# Reshaping an antibody Fv against a bacterial dehydrogenase-family protein

Target sequence: MTEHNIAIVGLGRVGTVFLQRMLARREEGVNIVRVAQLSKTDGLKMAEEAGLPTGTIDDIVAEGSGVDVIFDLTGSPDVRQQLREKLAAAGNRHTVIAPESIARLMWTLMETGEDLPEVHAAGGY

Starting Fv: VH: QVQLVESGGGVVKPGGSLRVSCVVSGFTFSKRWMHWVRQAPGKGLEWVSSIDNKGKFTNYAESVKGRFTISRDNAKNSLYLQMNSLRAEDTAVYYCARRYRRSSPSFAFDPWGQGTLVTVSS VL: QAVVTQPPSVSGAPGQRVIISCTGSGSNILEGNPVHWYQQLPGTAPKLLIYGNNKRPSGVPDRFSGSKSGTSASLAITGLQAEDEADYYCQSVDLILRAVFGGGTKLTVL

The two are predicted to dock like this:
Amino acid sequence: MTEHNIAIVGLGRVGTVFLQRMLARREEGVNIVRVAQLSKTDGLKMAEEAGLPTGTIDDIVAEGSGVDVIFDLTGSPDVRQQLREKLAAAGNRHTVIAPESIARLMWTLMETGEDLPEVHAAGGY
Amino acid sequence: QVQLVESGGGVVKPGGSLRVSCVVSGFTFSKRWMHWVRQAPGKGLEWVSSIDNKGKFTNYAESVKGRFTISRDNAKNSLYLQMNSLRAEDTAVYYCARRYRRSSPSFAFDPWGQGTLVTVSS
Amino acid sequence: QAVVTQPPSVSGAPGQRVIISCTGSGSNILEGNPVHWYQQLPGTAPKLLIYGNNKRPSGVPDRFSGSKSGTSASLAITGLQAEDEADYYCQSVDLILRAVFGGGTKLTVL
Repeated sequence: MTEHNIAIVGLGRVGTVFLQRMLARREEGVNIVRVAQLSKTDGLKMAEEAGLPTGTIDDIVAEGSGVDVIFDLTGSPDVRQQLREKLAAAGNRHTVIAPESIARLMWTLMETGEDLPEVHAAGGY
Repeated sequence: QVQLVESGGGVVKPGGSLRVSCVVSGFTFSKRWMHWVRQAPGKGLEWVSSIDNKGKFTNYAESVKGRFTISRDNAKNSLYLQMNSLRAEDTAVYYCARRYRRSSPSFAFDPWGQGTLVTVSS
Repeated sequence: QAVVTQPPSVSGAPGQRVIISCTGSGSNILEGNPVHWYQQLPGTAPKLLIYGNNKRPSGVPDRFSGSKSGTSASLAITGLQAEDEADYYCQSVDLILRAVFGGGTKLTVL
């Protein structure tokens, strides 16, 4: 089973539901390394009650290559730019920033229940 | 053949403590979410607690939070529920249940154990 | 606080169709989360009957079906049989993955 280490930035309505779905997939290899949210939201309360690591985008960047994917669900071009700059400044060439459009595509595929090829099983593409 | 076998139920006085256990076989326990669900005599089902496959995420019903602790020992294929500060309303049959993986990313429960009775009585 | 409500009882004659409803309130419990159904025969542990609103585990006959719309879900049983006499529970999860059961519905086969 391939492990997927993710971080989530933004726990508004979209981010909170996305966090819930990812948390439910822990036995499928999804690990939530850290979440970042500035204001108090239901999602931040959820993360804190669940004992998930919380913090800032700097804390996420500090995890280094221990994070495979950062989901930026803030809708903020400023946050997106800060993430790009901070990863570049850290010399991190591993971590990918996934925009909300990727999270929404994943959501659509997850809610249909159709199996998708695993990353290594996609040998034809 | 998948089996979930609860044990450790009994009679305890209010304010007392009890630990119930669930021993599993027939699947890779260390890869699965596990749950406790209880049923008071003549009443409906009430979810109590959940724990992820690694024991790093736990969740509790508000009615038991702070009094009950879910844990697991993956080497022993065992799930536990430590119940402290017991009250009369905690009297119930306690079932362990496995998350039905095909219900992901939601939680349905399949299979369930036979249950163990906990009676809180003065 | 999320609440899921079921009628306390329903009844039907053998061969008939019955519907058991499940309605959520508070925290949008059913609006964004799938509903699952369980059958509990007298003196036994519950058994998963429907998951993901409308999917059947292996071994569950197709006369059992589920549906969901908005904050309401239904379990339909067609071709009612005497052995269907049981308690039926709907269940979902809230935003922080706490499971929430309905109060249960007793089905009587007349």

The target is a bacterial aspartate/homoserine dehydrogenase NAD-binding domain-containing protein. The site centers on its helical stretch from Thr16 to Arg25 and the charged loop that follows, Arg26 to Glu28. At the start, VL lies along the helix and reaches target Met46, while VH surrounds the loop and also meets the helix through CDR-H3.

Numbering is sequential along each chain, and antibody residues are marked VH or VL. All structures and outcomes here are computed predictions, untested by experiment.

## Round 1

Combining VH Lys54Val and Ser104Gly with VL Leu95Phe and Leu97Val is predicted to impair binding severely. The variant cannot be placed reliably on the target. VH Lys54 normally forms a salt bridge with target Glu3, while the VL leucines cover target Thr16, Gln20, Leu23 and Ala24. Losing that charge pair or disturbing the helix packing could matter, but the swaps cannot be separated.

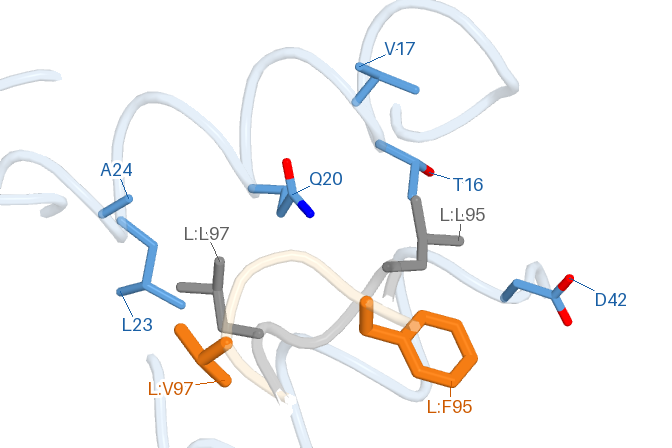
VL Leu95Phe and Leu97Val overlaid on the earlier pose, with old side chains gray, new ones orange, and target residues including Thr16, Gln20 and Leu23 blue. In every panel, a dashed line is a polar contact in that particular model; a bond that most other predictions lack is treated as absent in the text.

## Round 2

VL Asp94Ser alone underperforms the starting design badly in silico, leaving no dependable binding arrangement. The aspartate's only contact is a backbone hydrogen bond with target Gln20, which hardly explains so large an effect. Its side chain may help shape CDR-L3.

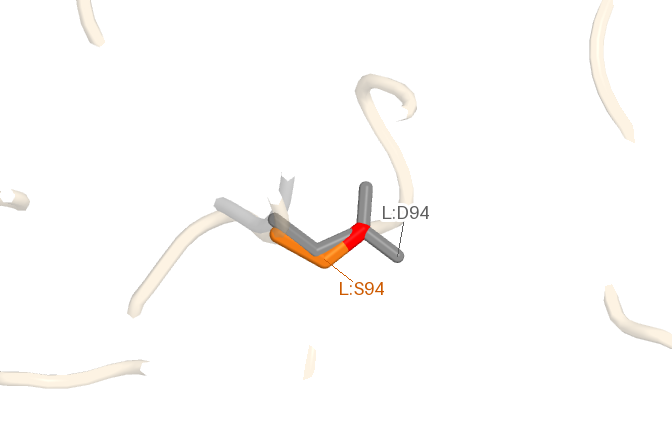
VL Asp94Ser, with no target residue near enough to draw.

## Round 3

VH Pro105Trp is predicted to improve binding and becomes the current lead. Proline at this CDR-H3 position rests only against target Arg21, whereas tryptophan also reaches Gln20, Ala24 and Thr112. The broad indole probably buries surface that proline leaves open. Elsewhere, VH Phe57 gains target Leu52 and VH Lys65 bonds to the backbone of target Glu49, while VH Phe107 leaves target Ala24.

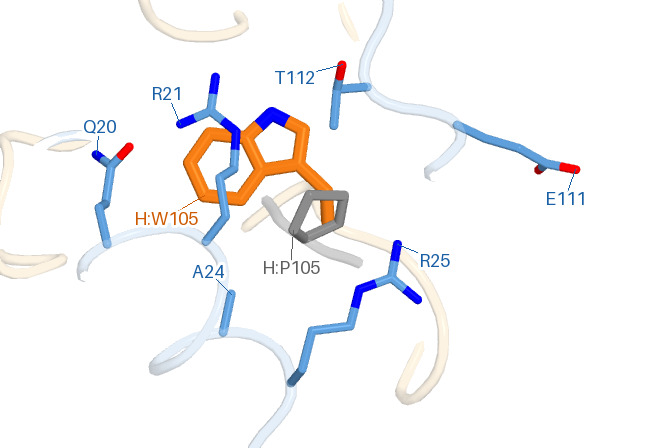
VH Pro105Trp beside target Gln20, Arg21, Ala24 and Thr112.

## Round 4

With VH Lys54Glu, Arg99His and Trp105Gln plus VL Leu97Val, the design is far inferior to the current lead by the score. No convincing complex emerges. The swaps reverse the charge facing target Glu3, replace the arginine that bonds to the target Ala24 backbone, remove the indole and shorten a leucine on the helix. Any of these could contribute.

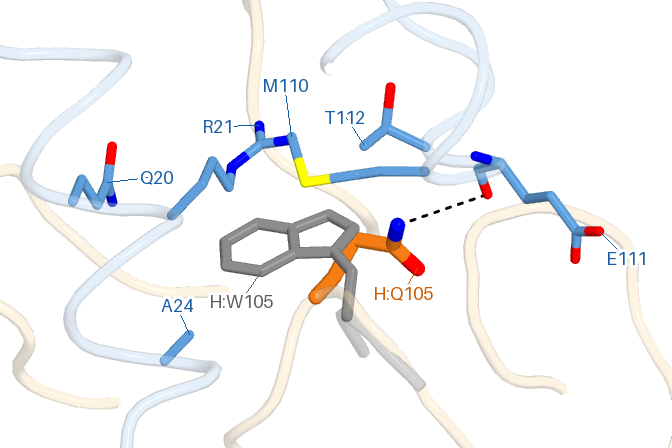
VH Trp105Gln with target Arg21, Ala24, Met110 and Thr112.

## Round 5

VH Asn53Thr, in CDR-H2, is predicted to diminish binding sharply. Threonine still lies against target Glu27, but its neighbors suffer: VH Trp33 loses its backbone hydrogen bond with that residue, and VH Asp52 and Phe57 lose packing with target Arg26 and Leu52, respectively. Branching so close to the backbone may distort this turn.

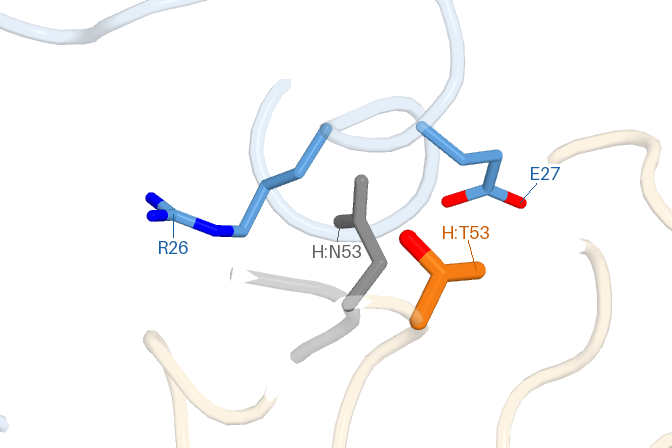
VH Asn53Thr next to target Arg26 and Glu27.

## Round 6

VH Ser103His leaves predicted binding essentially unchanged and is not carried forward. Serine here has no lasting contact, while histidine makes a backbone hydrogen bond with target Arg25 and another hydrogen bond with Glu28. VH Trp105 also picks up target Glu114. The new polar bonds may only repay the cost of displacing water.

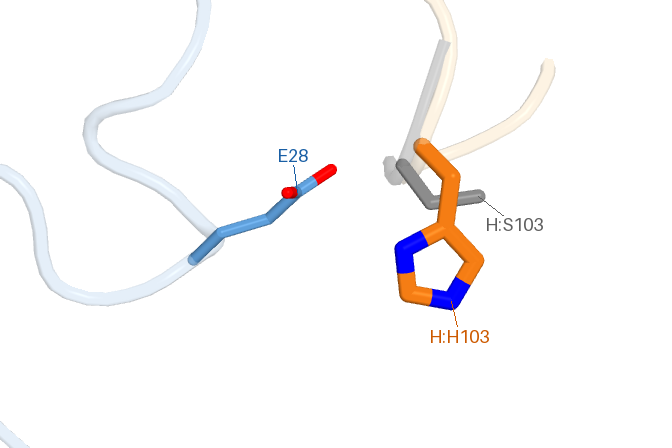
VH Ser103His near target Glu28.

## Round 7

The CDR-H3 swaps VH Arg99Val, Arg102Pro and Trp105Pro together underperform heavily in silico, and the Fv's placement becomes uncertain. Valine cannot reproduce the arginine's hydrogen bond to the target Ala24 backbone, and the indole's packing is gone. VH Arg102 has no stable contact to lose, though proline there could constrain the loop.

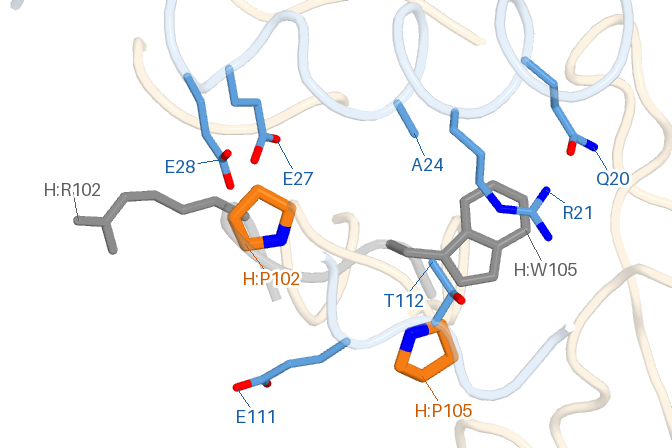
VH Trp105Pro and Arg102Pro overlaid on the earlier pose, with target Arg21, Ala24, Glu27, Glu28 and Thr112.

## Round 8

Together, VH Asp52Gly, Phe57Trp and Ser104Glu are predicted to boost binding, and all three enter the current lead. Glycine gives up the salt bridge with target Arg26, and the Fv shifts. VH residue 57 stays against that arginine but trades target Leu23, Ala50 and Leu52 for packing and a backbone hydrogen bond with Glu27.

VH Trp33 and Asn53 lose their packing against target Glu27 and now bond to the target backbone at Arg26 and Glu27, respectively. VH Glu104 makes no persistent contact. Glycine may let the target loop settle differently against CDR-H2, although no swap is isolated here.

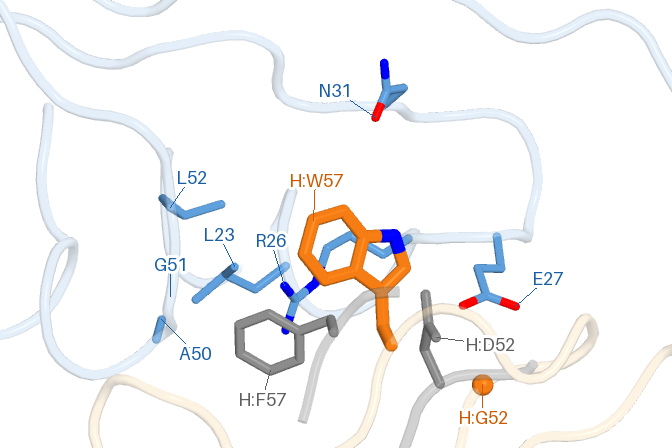
VH Phe57Trp and Asp52Gly among target Leu23, Arg26, Glu27, Ala50 and Leu52.

## Round 9

VH Trp57Phe, Glu104Arg and Phe107Leu with VL Gly32Ile give a design that is superior by the score and takes over as the current lead. Phenylalanine keeps the tryptophan's contacts with target Arg26 and Glu27, so the smaller ring seems sufficient. In CDR-L1, where glycine only grazes target Arg21, isoleucine makes a backbone hydrogen bond with it and covers the hydrophobic target Val17.

VH Trp105 exchanges target Gln20 for Arg25 and Met110, and VH Trp33 gains target Ala24. VH Leu107, like its predecessor, has no firm contact, and VH Arg104 brings a positive charge close to target Arg25. The added packing plausibly outweighs that repulsion, but the credit belongs to the set.

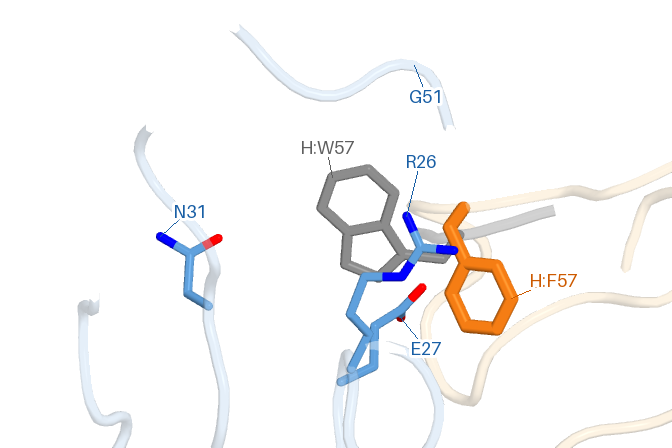
VH Trp57Phe with target Arg26, Glu27, Asn31 and Gly51.

## Round 10

VH Phe57Met with VL Ile32Leu, Leu95Tyr and Leu97Ala is predicted to impair binding greatly. Without a trustworthy structure, only the old contacts offer clues. The swaps remove the ring from target Arg26 and Glu27, change the shapes facing target Val17, Thr16 and Met46, and cut back the leucine over target Gln20, Leu23 and Ala24. Hydrophobic character alone may not preserve the fit.

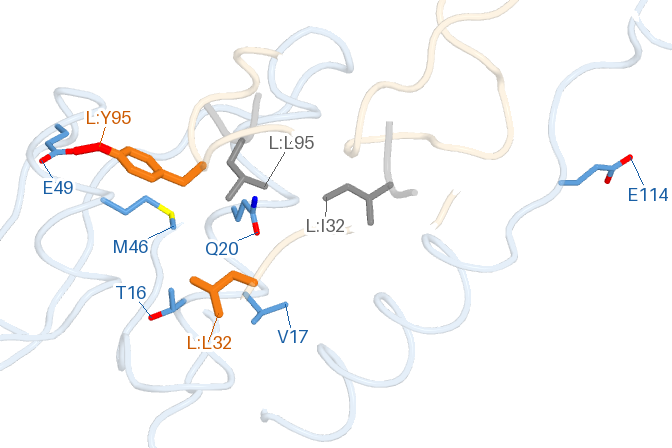
VL Leu95Tyr and Ile32Leu near target Thr16, Val17, Gln20 and Met46.

## Round 11

On its own, VH Phe57Asp is much inferior by the score. Aspartate retains the ring's contacts and adds a salt bridge with target Arg26, but it also sits near the negative target Glu27. Meanwhile, VH Trp33 loses its hold on target Arg26 and its packing with Glu28. A neutral ring probably suits these adjacent opposite charges better than a carboxylate that attracts one and repels the other.

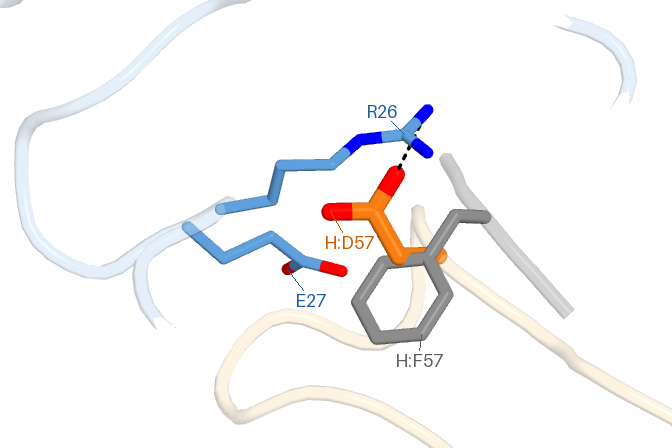
VH Phe57Asp beside target Arg26 and Glu27.

## Round 12

VL Asp94Asn underperforms the current lead by a wide margin in silico. The contacts do not explain this: the backbone hydrogen bond with target Gln20 survives, and VH Asn53 and Lys54 even gain interactions with target Glu27 and Glu3. Since serine also fares poorly here, the negative charge itself may matter, perhaps by organizing CDR-L3.

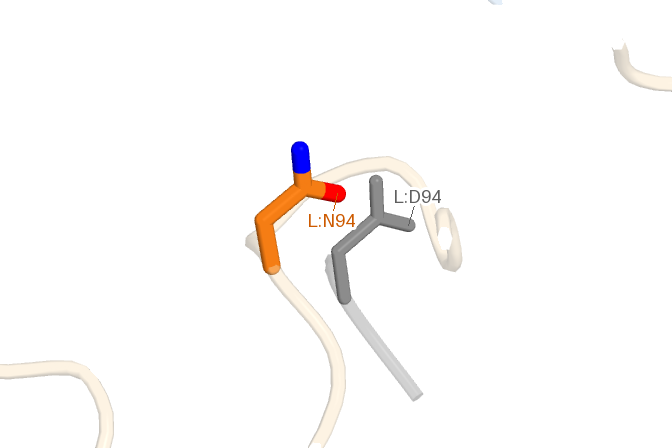
VL Asp94Asn, with no target residue within drawing range.

## Round 13

The combination of VH Gly52Asp, VH Trp105Pro and VL Ile32Phe is predicted to diminish binding substantially. Aspartate recovers its salt bridge with target Arg26, but the Fv moves, and VH Trp33 and Asn53 lose their bonds to the target loop's backbone. Proline retains only target Arg21, and phenylalanine leaves target Val17 for Arg13 and Pro117. The movement fits a role for VH Gly52 in seating the loop, without proving it.

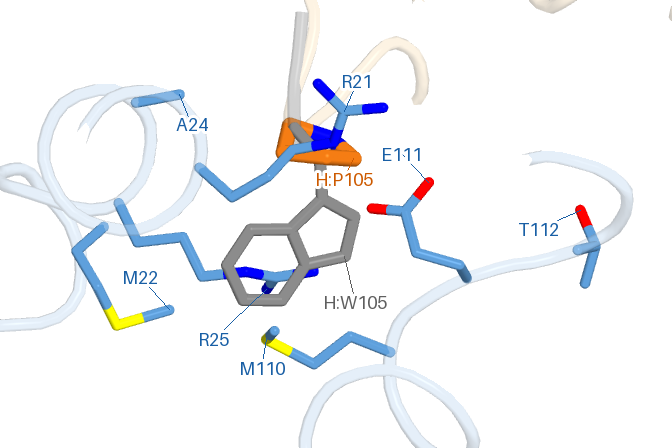
VH Trp105Pro with target Arg21, Arg25, Met110 and Thr112.

## Round 14

VH Trp105Pro by itself is inferior by the score, so tryptophan stays. Proline keeps target Arg21 but loses Arg25, Met110 and Thr112. New salt bridges, from VH Arg104 to target Glu28 and from VL Arg98 to target Glu49, apparently do not compensate. The decline is smaller than in round 13, suggesting that one or both of the other swaps there add a cost.

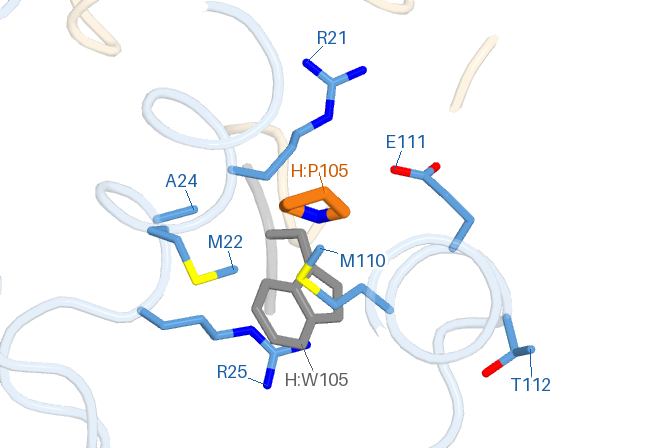
VH Trp105Pro facing target Arg21, Ala24, Arg25, Met110 and Thr112.

## Round 15

VH Trp33Ala and Gly55Phe with VL Asn33Leu and Asp94Gly underperform drastically in silico, yielding no well-defined complex. Alanine removes the indole from target Ala24, Arg26 and Glu28, and phenylalanine may strain the turn whose backbone bonds to target Glu27. Leucine lacks the amide for hydrogen bonding to target Gln20 and Arg21. Losing VL Asp94 is already costly alone, so the other swaps cannot be judged individually.

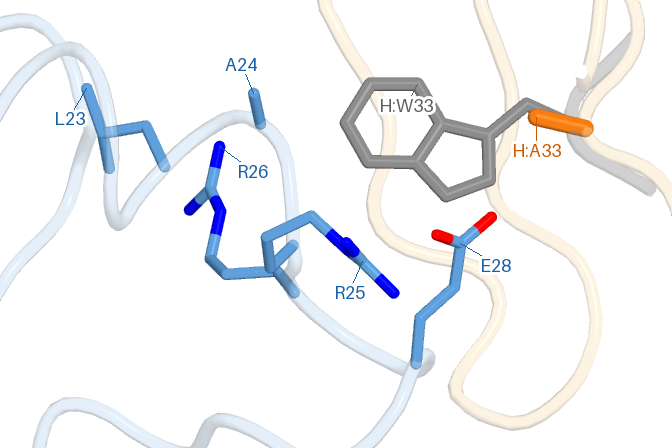
VH Trp33Ala overlaid on the earlier pose, with target Ala24, Arg26 and Glu28.

## The resulting design and what the target favors

The best design comes from round 9 and far outperforms the start in silico. It carries VH Asp52Gly, Ser104Arg, Pro105Trp and Phe107Leu, together with VL Gly32Ile.

Final Fv: VH: QVQLVESGGGVVKPGGSLRVSCVVSGFTFSKRWMHWVRQAPGKGLEWVSSIGNKGKFTNYAESVKGRFTISRDNAKNSLYLQMNSLRAEDTAVYYCARRYRRSRWSLAFDPWGQGTLVTVSS VL: QAVVTQPPSVSGAPGQRVIISCTGSGSNILEINPVHWYQQLPGTAPKLLIYGNNKRPSGVPDRFSGSKSGTSASLAITGLQAEDEADYYCQSVDLILRAVFGGGTKLTVL

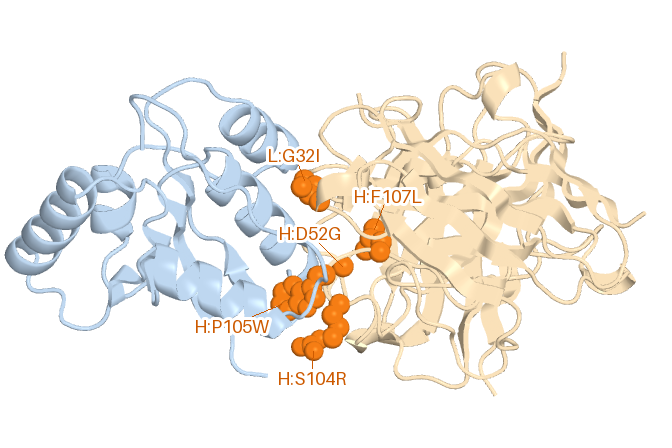
The final complex, with the target pale blue, the Fv pale orange, and side chains that differ from the start as orange spheres.

Along the helix, the predictions favor broad, well-fitted packing. The clearest case is tryptophan at VH 105, spanning target Arg21, Arg25, Met110 and Thr112. Aliphatic VL Ile32, Leu95, Ile96 and Leu97 cover the neighboring helical surface, and VL Asn33 supplies hydrogen bonds, though none of these VL positions is tested alone.

At the charged target loop, the favored arrangement has aromatic VH Trp33 and Phe57, a small VH Gly52, and backbone hydrogen bonds between VH residues 53 to 57 and target Glu27. VH Arg99 bonds to the target Ala24 backbone and pairs with target Glu28.

The predictions argue against replacing VL Asp94, even with asparagine, and against threonine at VH 53, aspartate at VH 57 or proline at VH 105. They also discourage trading aromatic packing for a salt bridge, however inviting this charged surface looks.